Mutational analysis of a minibinder against a Roadblock/LAMTOR2 domain protein

The surface covered by the binder comprised a helical face and the neighboring β-strands of a Roadblock/LAMTOR2 domain-containing protein from a Candidatus Manganitrophaceae bacterium. All structures and effects on binding were estimates from structure prediction, not measurements.

Target sequence: MSQMNDACRKVLESVGNALACGVFDLERKQALEIVHVPEFSDVQQEMITRAIMNLFRGINAKLLANRAHEQIGKPVMKEKGFREIQMAFEENFYFSKTIKNGNAALILVTKENTNIGMAWVQLKSVIPIVEPLIP

Starting binder, 75 residues: DLEDFLDEFLNAALAFLLGDDDDPDLVVVAEDKDGKKVKSVPFTPGDFDRDDLDGSSGRVTFTDEDDNRFTVKRR

Here is the predicted structure of the unmutated complex.
């Protein structure tokens, strides 16, 4: 198994109620690695891949970011958008963070009874391992 | 579907920031890097399908490059 796979699996195994952990190339719009529990289906994997691209690179996310910056008196956000996104949707938590200067992203999906602070700590702990492996 | 939820949620947040509402169900809270709230305004549910928002908390928090946070949530 690759070093990237090992890192994602470590997060999956270290975070209680974790369902999936993955690394995404935002430039090429593809998953580099997704590690998940058996119950996390191929359909869910496709939805997460498309959602991540939409959140970090979609036109609506860029418009929202620019508008939010205007309301706090900040210049227009750079094209790479948000740095971190945390969601609660349909009994799941989603934790995502850009890495490699916004060119890639980590994501962790959990059930909603997860310790949020621990989830972020574990997800961020693998950045030094994963970031150098991204093409 | 999660992608449909995100598209609808982001469109609704954008409508909110444009001030386009009658009686919004959602709010956007903006906080700077020190946690000081700098904006809170009502949100217009707009012209998106609301079915994807029922049955869950429907909360999304975005953090930008300067650690400003924008939380979209129900009232």

Each variant was built on and compared with the incumbent, the best design up to that point. All mutations were in the binder. The starting design could not be placed reliably on the target, so its residues had no assignable contacts.

Variant 1. F5R/V38L/V41P/F70N altered the first helix, the second and fourth strands, and a loop. It was evaluated for its effect on binding, and the prediction was unfavorable. No reliable pose emerged. Exchanging two phenylalanines for polar residues may have removed useful hydrophobic bulk.

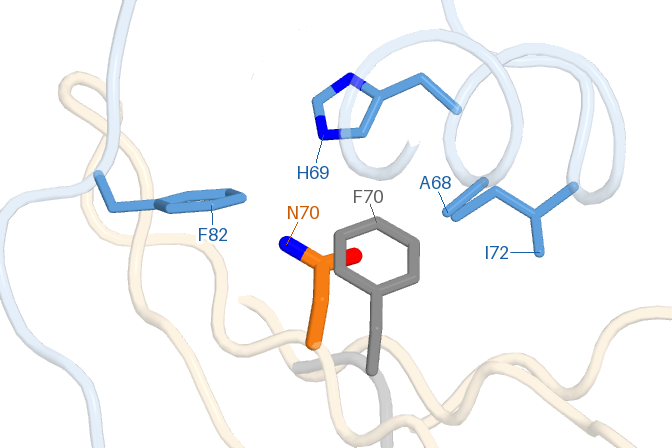
F70N near target Ala68, His69, Ile72 and Phe82, with the old side chain gray, the new one orange and target residues blue, as in all close-ups. Only one of the repeated predictions is pictured each time, with dashes for its possible hydrogen bonds; the text follows the consensus of the predictions, so the two can differ.

Variant 2. T63S/D64G trimmed adjacent side chains in the third strand. For this variant, the interface was predicted to bind worse. Placement remained uncertain. Both replacements generally favor β-structure less than threonine does, but no contacts were available to test that explanation.

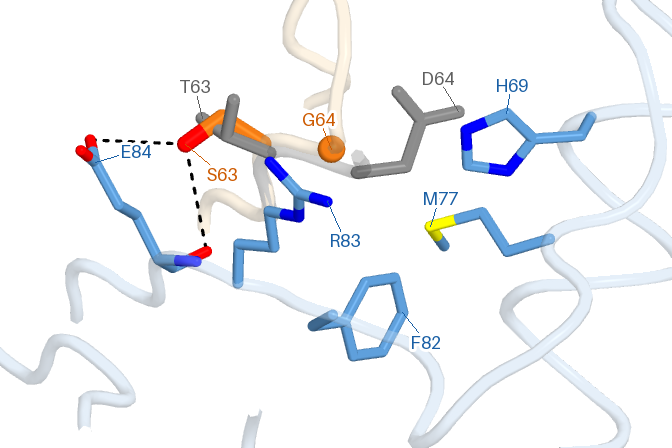
T63S/D64G with target His69, Phe82, Arg83 and Glu84.

Variant 3. F5M/L18P/D64S/F70M changed two positions in the first helix and one each in the third and fourth strands. Relative to the incumbent, it probably bound worse in the model, again without a dependable pose. Proline can disrupt a helix, although its effect could not be separated from the others.

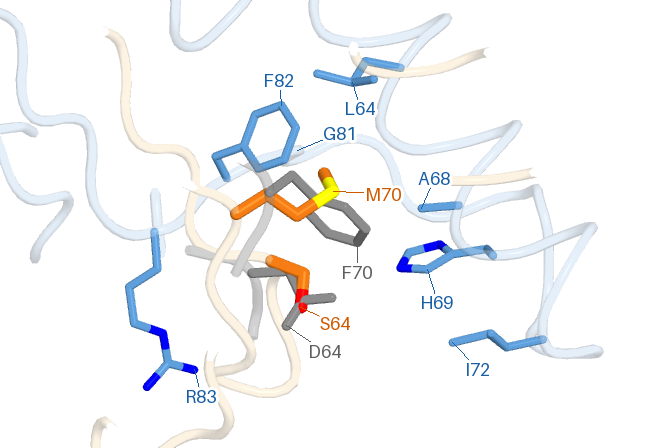
D64S/F70M with target Leu64, His69, Ile72 and Phe82.

Variant 4. L2I/S57Y exchanged a leucine for its isomer at the start of the helix and put an aromatic ring in a loop. The pair left predicted affinity essentially as it was. The binder still had no defined position, and the starting design was retained.

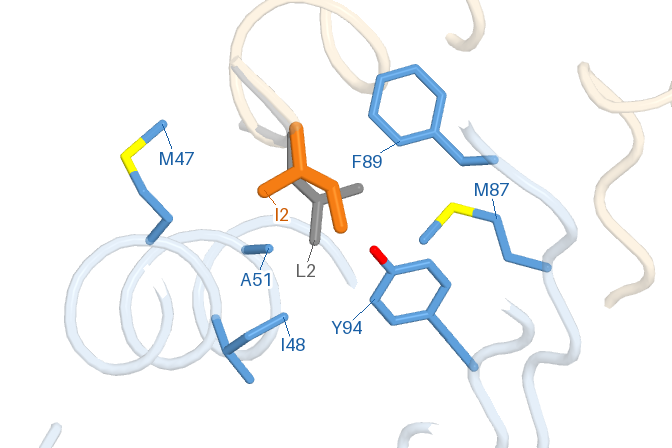
L2I with target Met47, Ala51, Phe89 and Tyr94.

Variant 5. D7Y/L18Q removed a charge early in the first helix and made its far end more polar. The computed call on binding was neutral. With the pose unresolved, this said little about what either position needed.

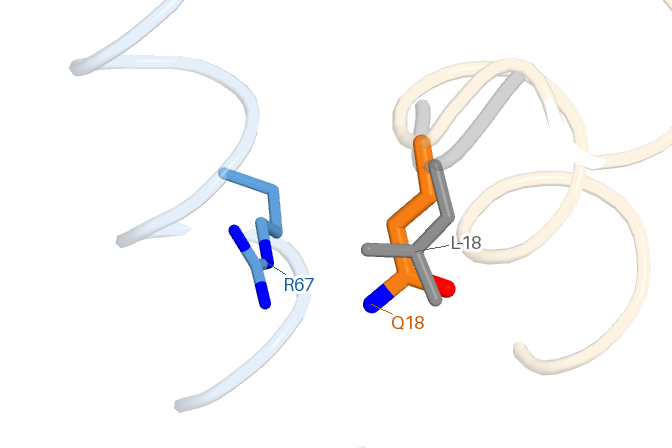
L18Q with target Arg67.

Variant 6. F5I/L18E/F62L/F70Y replaced three phenylalanines with other bulky residues and added an acid to the helix. The modelled interface bound no differently. Neither incumbent nor variant docked convincingly, so the tie did not establish that a formed interface would tolerate these mutations.

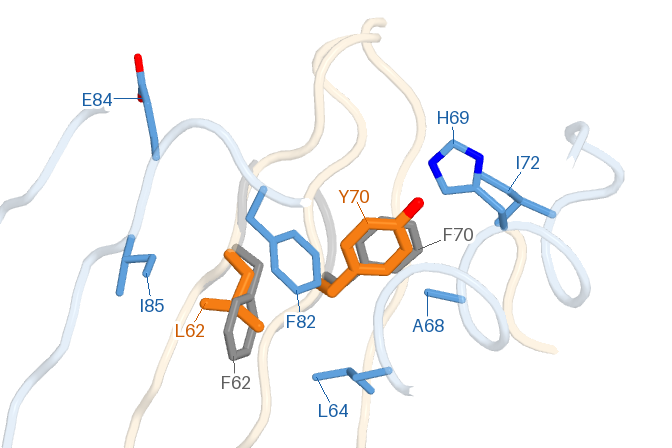
F62L/F70Y with target Leu64, Ala68, Phe82 and Ile85.

Variant 7. L17V/D64V placed valine in both the first helix and the third strand. Compared with the incumbent, it was expected to bind worse. No trustworthy pose accompanied the result, leaving open whether the shorter helix residue or the lost carboxylate mattered.

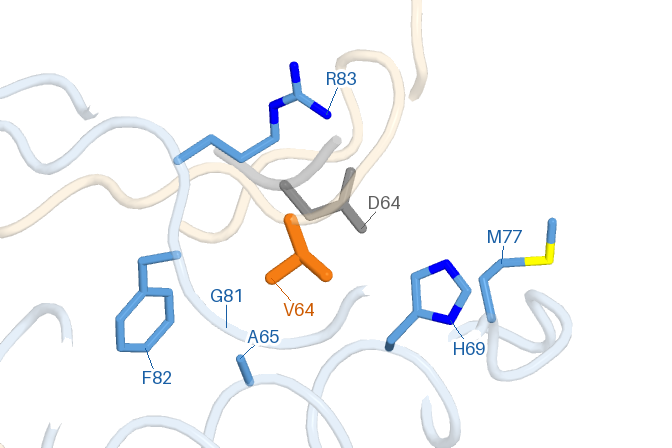
D64V with target His69, Met77, Phe82 and Arg83.

Variant 8. L18Y/V38F/F62K/N68T added aromatic rings to the helix and second strand, replaced a third-strand ring with lysine, and changed an asparagine in the fourth strand. The combination weakened predicted affinity. Placement was again unreliable, and contacts offered no explanation.

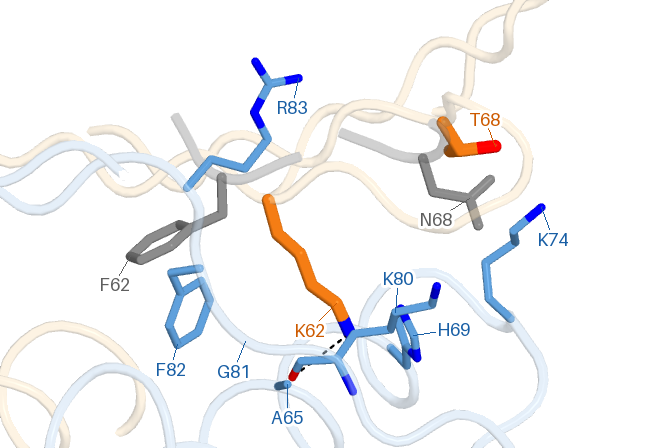
F62K/N68T with target His69, Lys74, Phe82 and Arg83, the old binder superimposed on the new pose.

Variant 9. L17A/D64N shortened a helix leucine and neutralized a third-strand aspartate. Its predicted effect on binding was unfavorable, and the pose stayed undefined. Glycine, serine, valine and asparagine at position 64 had all appeared in poorer variants. This suggested a preference for aspartate, though none had been tested alone.

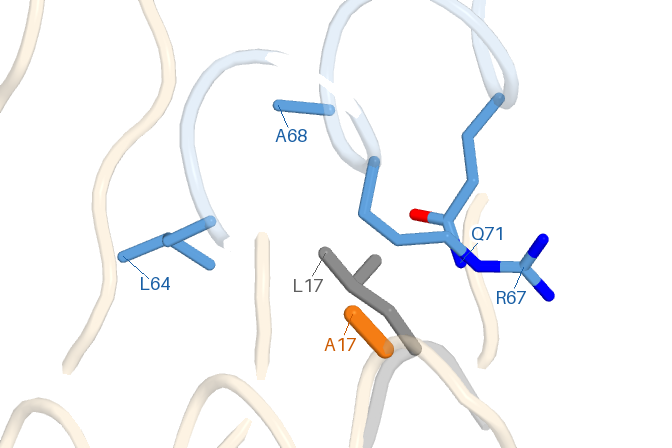
L17A with target Leu64, Arg67, Ala68 and Gln71.

Variant 10. L10Q/A30L/R59Y/F70I changed the first helix and the first, third and fourth strands, at positions with no assignable contacts. The interface was predicted to bind far better, and the variant became the incumbent. A defined pose appeared. Binder Tyr59 lay against target Gln86, Met87 and Ala88, hydrogen-bonding to Gln86 and pairing its backbone with that of Ala88. Binder Leu30 met target Gln71 and Ile72, while Ile70 rested on target Leu64, Ala68 and Phe82. Binder Gln10 only grazed target Asn54, Leu55, Asn60 and Ala61. Strand pairing combined with nonpolar contact along a target helix plausibly anchored the binder, but no single mutation could be credited.

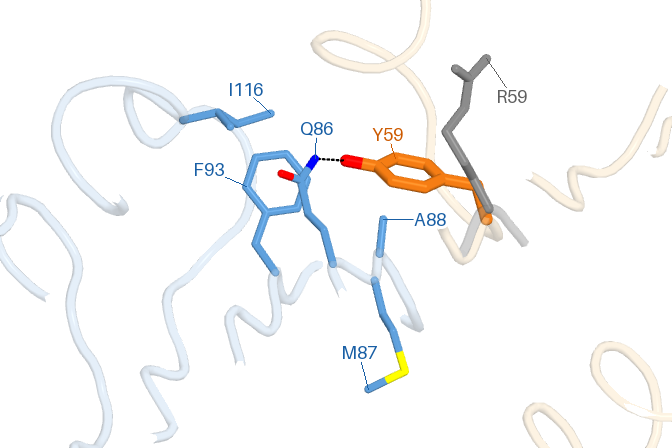
R59Y with target Gln86, Met87, Ala88 and Phe93.

Variant 11. L2V/L17A shortened leucines at opposite ends of the first helix. Leu2 had contacted target Ala51, Phe89 and Tyr94, while Leu17 had lain against target Arg67 and Ala68, with a backbone hydrogen bond to Gln71. Relative to the incumbent, modelled binding was worse. Val2 reached only Phe89, Ala17 scarcely brushed Arg67, and binder Leu18 lost its contact with Arg67. The smaller side chains probably left both ends of the helix less well seated.

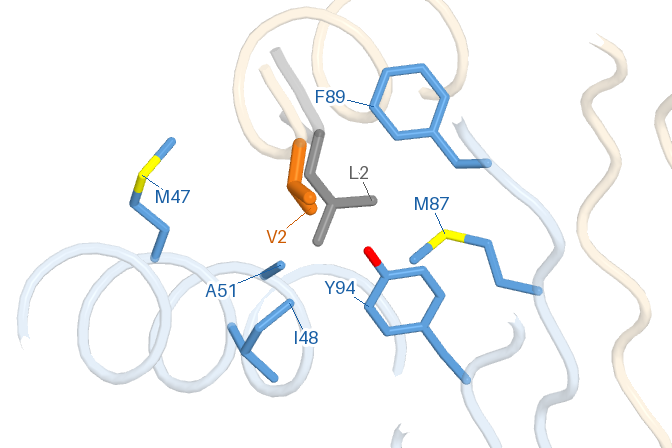
L2V with target Ala51, Phe89 and Tyr94.

Variant 12. S57W/D66T changed two loop residues. Ser57 had made only glancing contact with target Ala88 and Glu112, whereas Asp66 had formed salt bridges with target Lys74 and Lys78. The pair improved predicted affinity and was carried forward. Neither Trp57 nor Thr66 touched the target consistently, so the contacts did not explain the gain. The salt bridges appeared dispensable, as solvent-exposed ion pairs often are.

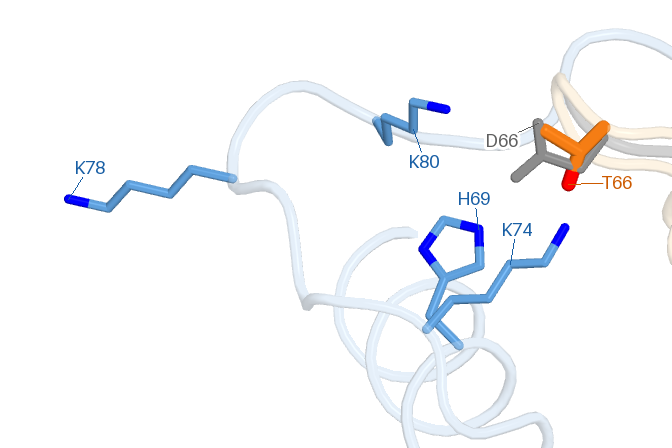
D66T with target His69, Lys74, Lys78 and Lys80.

Variant 13. L6K/D7F/K39P/F62Y altered the helix and the second and third strands. Leu6 had contacted target Ala51, Leu55 and Met87, and Asp7 had no stable partner. Lys39 had touched target Gln71, and Phe62 had sat among target Leu55, Leu64, Phe82 and Ile85. The computed effect on binding was strongly unfavorable, and the defined pose was lost. A charge at the hydrophobic site of Leu6 and a proline within a strand were both plausible causes.

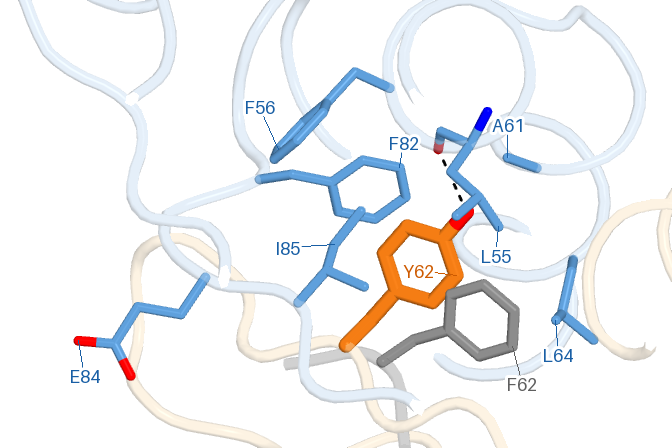
F62Y with target Leu55, Leu64, Phe82 and Ile85.

Variant 14. V41S/F62Y paired the same tyrosine with a change at loop residue Val41, which had no steady contact. Phe62 had occupied the hydrophobic site just described. This interface was predicted to bind about the same, and the incumbent was kept. Ser41 stayed clear of the target. Tyr62 retained target Leu64, Phe82 and Ile85 but not Leu55, and binder Leu30 lost target Ala68. The site seemed to accommodate a hydroxyl, making F62Y unlikely to be the sole cause of the preceding collapse.

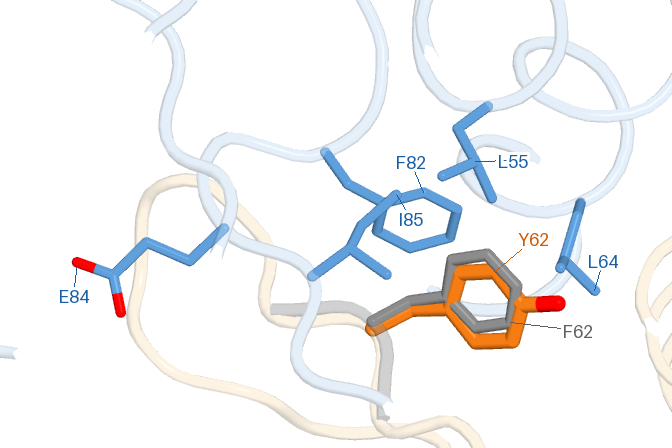
F62Y with target Leu55, Leu64, Phe82, Glu84 and Ile85.

Variant 15. F5L/L30A/Y59R/V60I restored two starting residues and changed two others. On the target, Phe5 had touched Phe89, Leu30 had covered Ala68, Gln71 and Ile72, and Val60 had met Met87. Tyr59 had bonded to and lain along the Gln86–Ala88 segment. Against the incumbent, the variant was expected to bind far worse. It could no longer be placed reliably. This was consistent with Leu30, Tyr59 or both having anchored the pose, although the other mutations confounded the test.

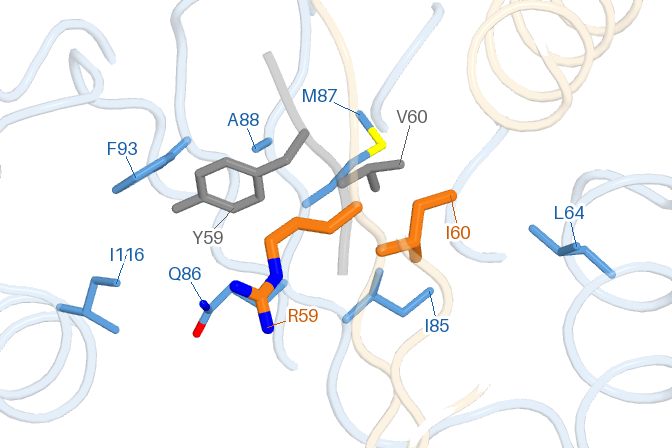
Y59R/V60I with target Gln86, Met87, Ala88 and Phe93.

Variant 16. L30M/D54M introduced methionine in the first strand and a loop. Leu30 had contacted target Ala68, Gln71 and Ile72, and Asp54 had touched target Phe93 and Ile116. The pair lowered predicted affinity. Met30 lost Ile72, and Met54 lost Phe93. Elsewhere, binder Leu17 gained target Gln71, Glu65 traded target Arg83 for Lys78, and Phe62 lost target Leu55. Branched leucine may have fitted against Ile72 better than flexible methionine did, but the change at position 54 could equally have mattered.

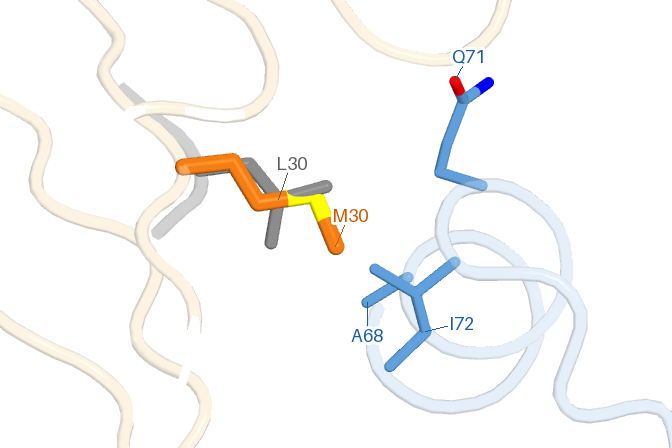
L30M with target Ala68, Gln71 and Ile72.

Variant 17. E3L/V60I changed the first helix and third strand. Glu3 had formed a salt bridge with target Arg50, and Val60 had contacted target Met87. The prediction for binding was favorable, and both mutations entered the incumbent. Leu3 lay across target Met47, Arg50 and Ala51, while Ile60 kept Met87. Binder Tyr59 gained target Phe93, although Phe62 lost target Leu55 and Glu65 lost target Arg83. Broader nonpolar burial probably outweighed the lost ion pair, though neither mutation was isolated. V60I also looked a less likely culprit in variant 15.

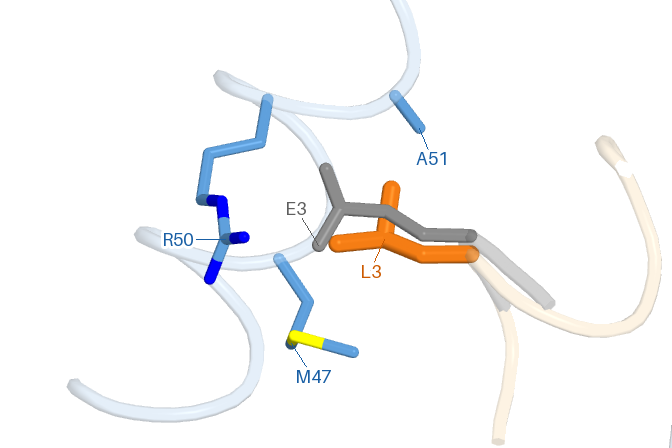
E3L with target Met47, Arg50 and Ala51.

Variant 18. L2Y/N11T changed two residues of the first helix. Leu2 had nestled among target Met47, Ala51, Phe89 and Tyr94, and Asn11 had hydrogen-bonded to target Asn60. The interface was predicted to bind far worse, and the pose shifted. Tyr2 instead met target Lys29, and Thr11 had no lasting contact. Binder Leu3 left its site, while Phe9 moved onto target Ala51, Leu55 and Met87. Tyrosine may have been too large for the pocket, and the lost hydrogen bond may have further loosened the helix.

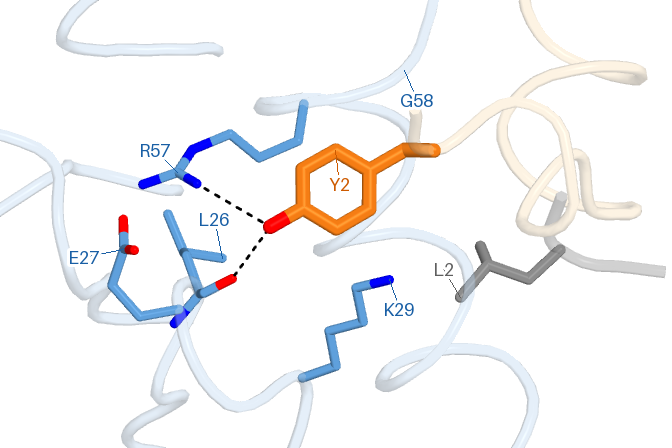
L2Y with target Leu26, Glu27, Lys29 and Arg57, the old binder superimposed on the new pose.

The best design overall was variant 17, carrying E3L/L10Q/A30L/S57W/R59Y/V60I/D66T/F70I. It had a confidently modelled interface and was predicted to bind far better than the starting design.

Final sequence: DLLDFLDEFQNAALAFLLGDDDDPDLVVVLEDKDGKKVKSVPFTPGDFDRDDLDGSWGYITFTDETDNRITVKRR

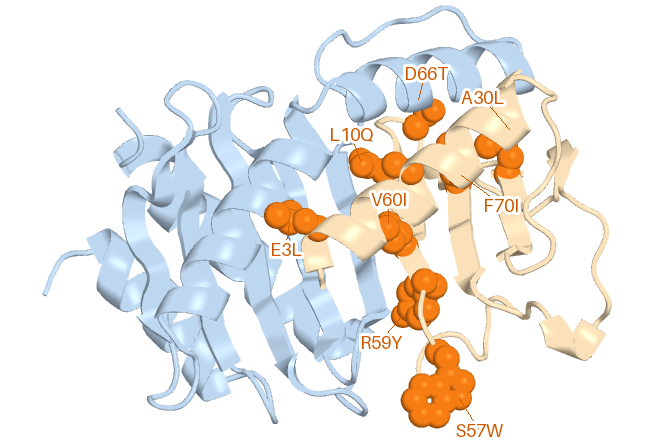
The final complex, with the target pale blue, the binder pale orange and side chains differing from the start as orange spheres.

The predictions favored a binder that combined a largely hydrophobic helix face with β-strand pairing. On the helix, leucines at binder positions 2, 3 and 6, together with Phe5, covered target Met47, Ala51, Leu55, Met87, Phe89 and Tyr94. Further along, binder Leu14, Leu17 and Leu18 covered target Leu63, Leu64, Arg67 and Ala68. Between these groups, the amides of binder Gln10 and Asn11 hydrogen-bonded to target Asn54 and Asn60, respectively.

On the strand, binder residues 59, 61 and 63 paired through their backbones with target Ala88, Gln86, Glu84 and Arg83. The favored side chains were tyrosine at binder position 59, a branched aliphatic residue at 60, phenylalanine or tyrosine at 62, and aspartate at 64, which hydrogen-bonded to target His69. Binder Leu30 and Ile70 supplied nonpolar cover for target Ile72, Ala68 and Phe82.

Subject to the caveat that every mutation was tested in combination, the predictions argued against shrinking Leu2 or Leu17, placing a bulky aromatic at position 2 or a charge at 6, and replacing Asn11, Leu30, Tyr59 or Asp64. They favored preserving hydrophobic fit and strand pairing over retaining peripheral salt bridges.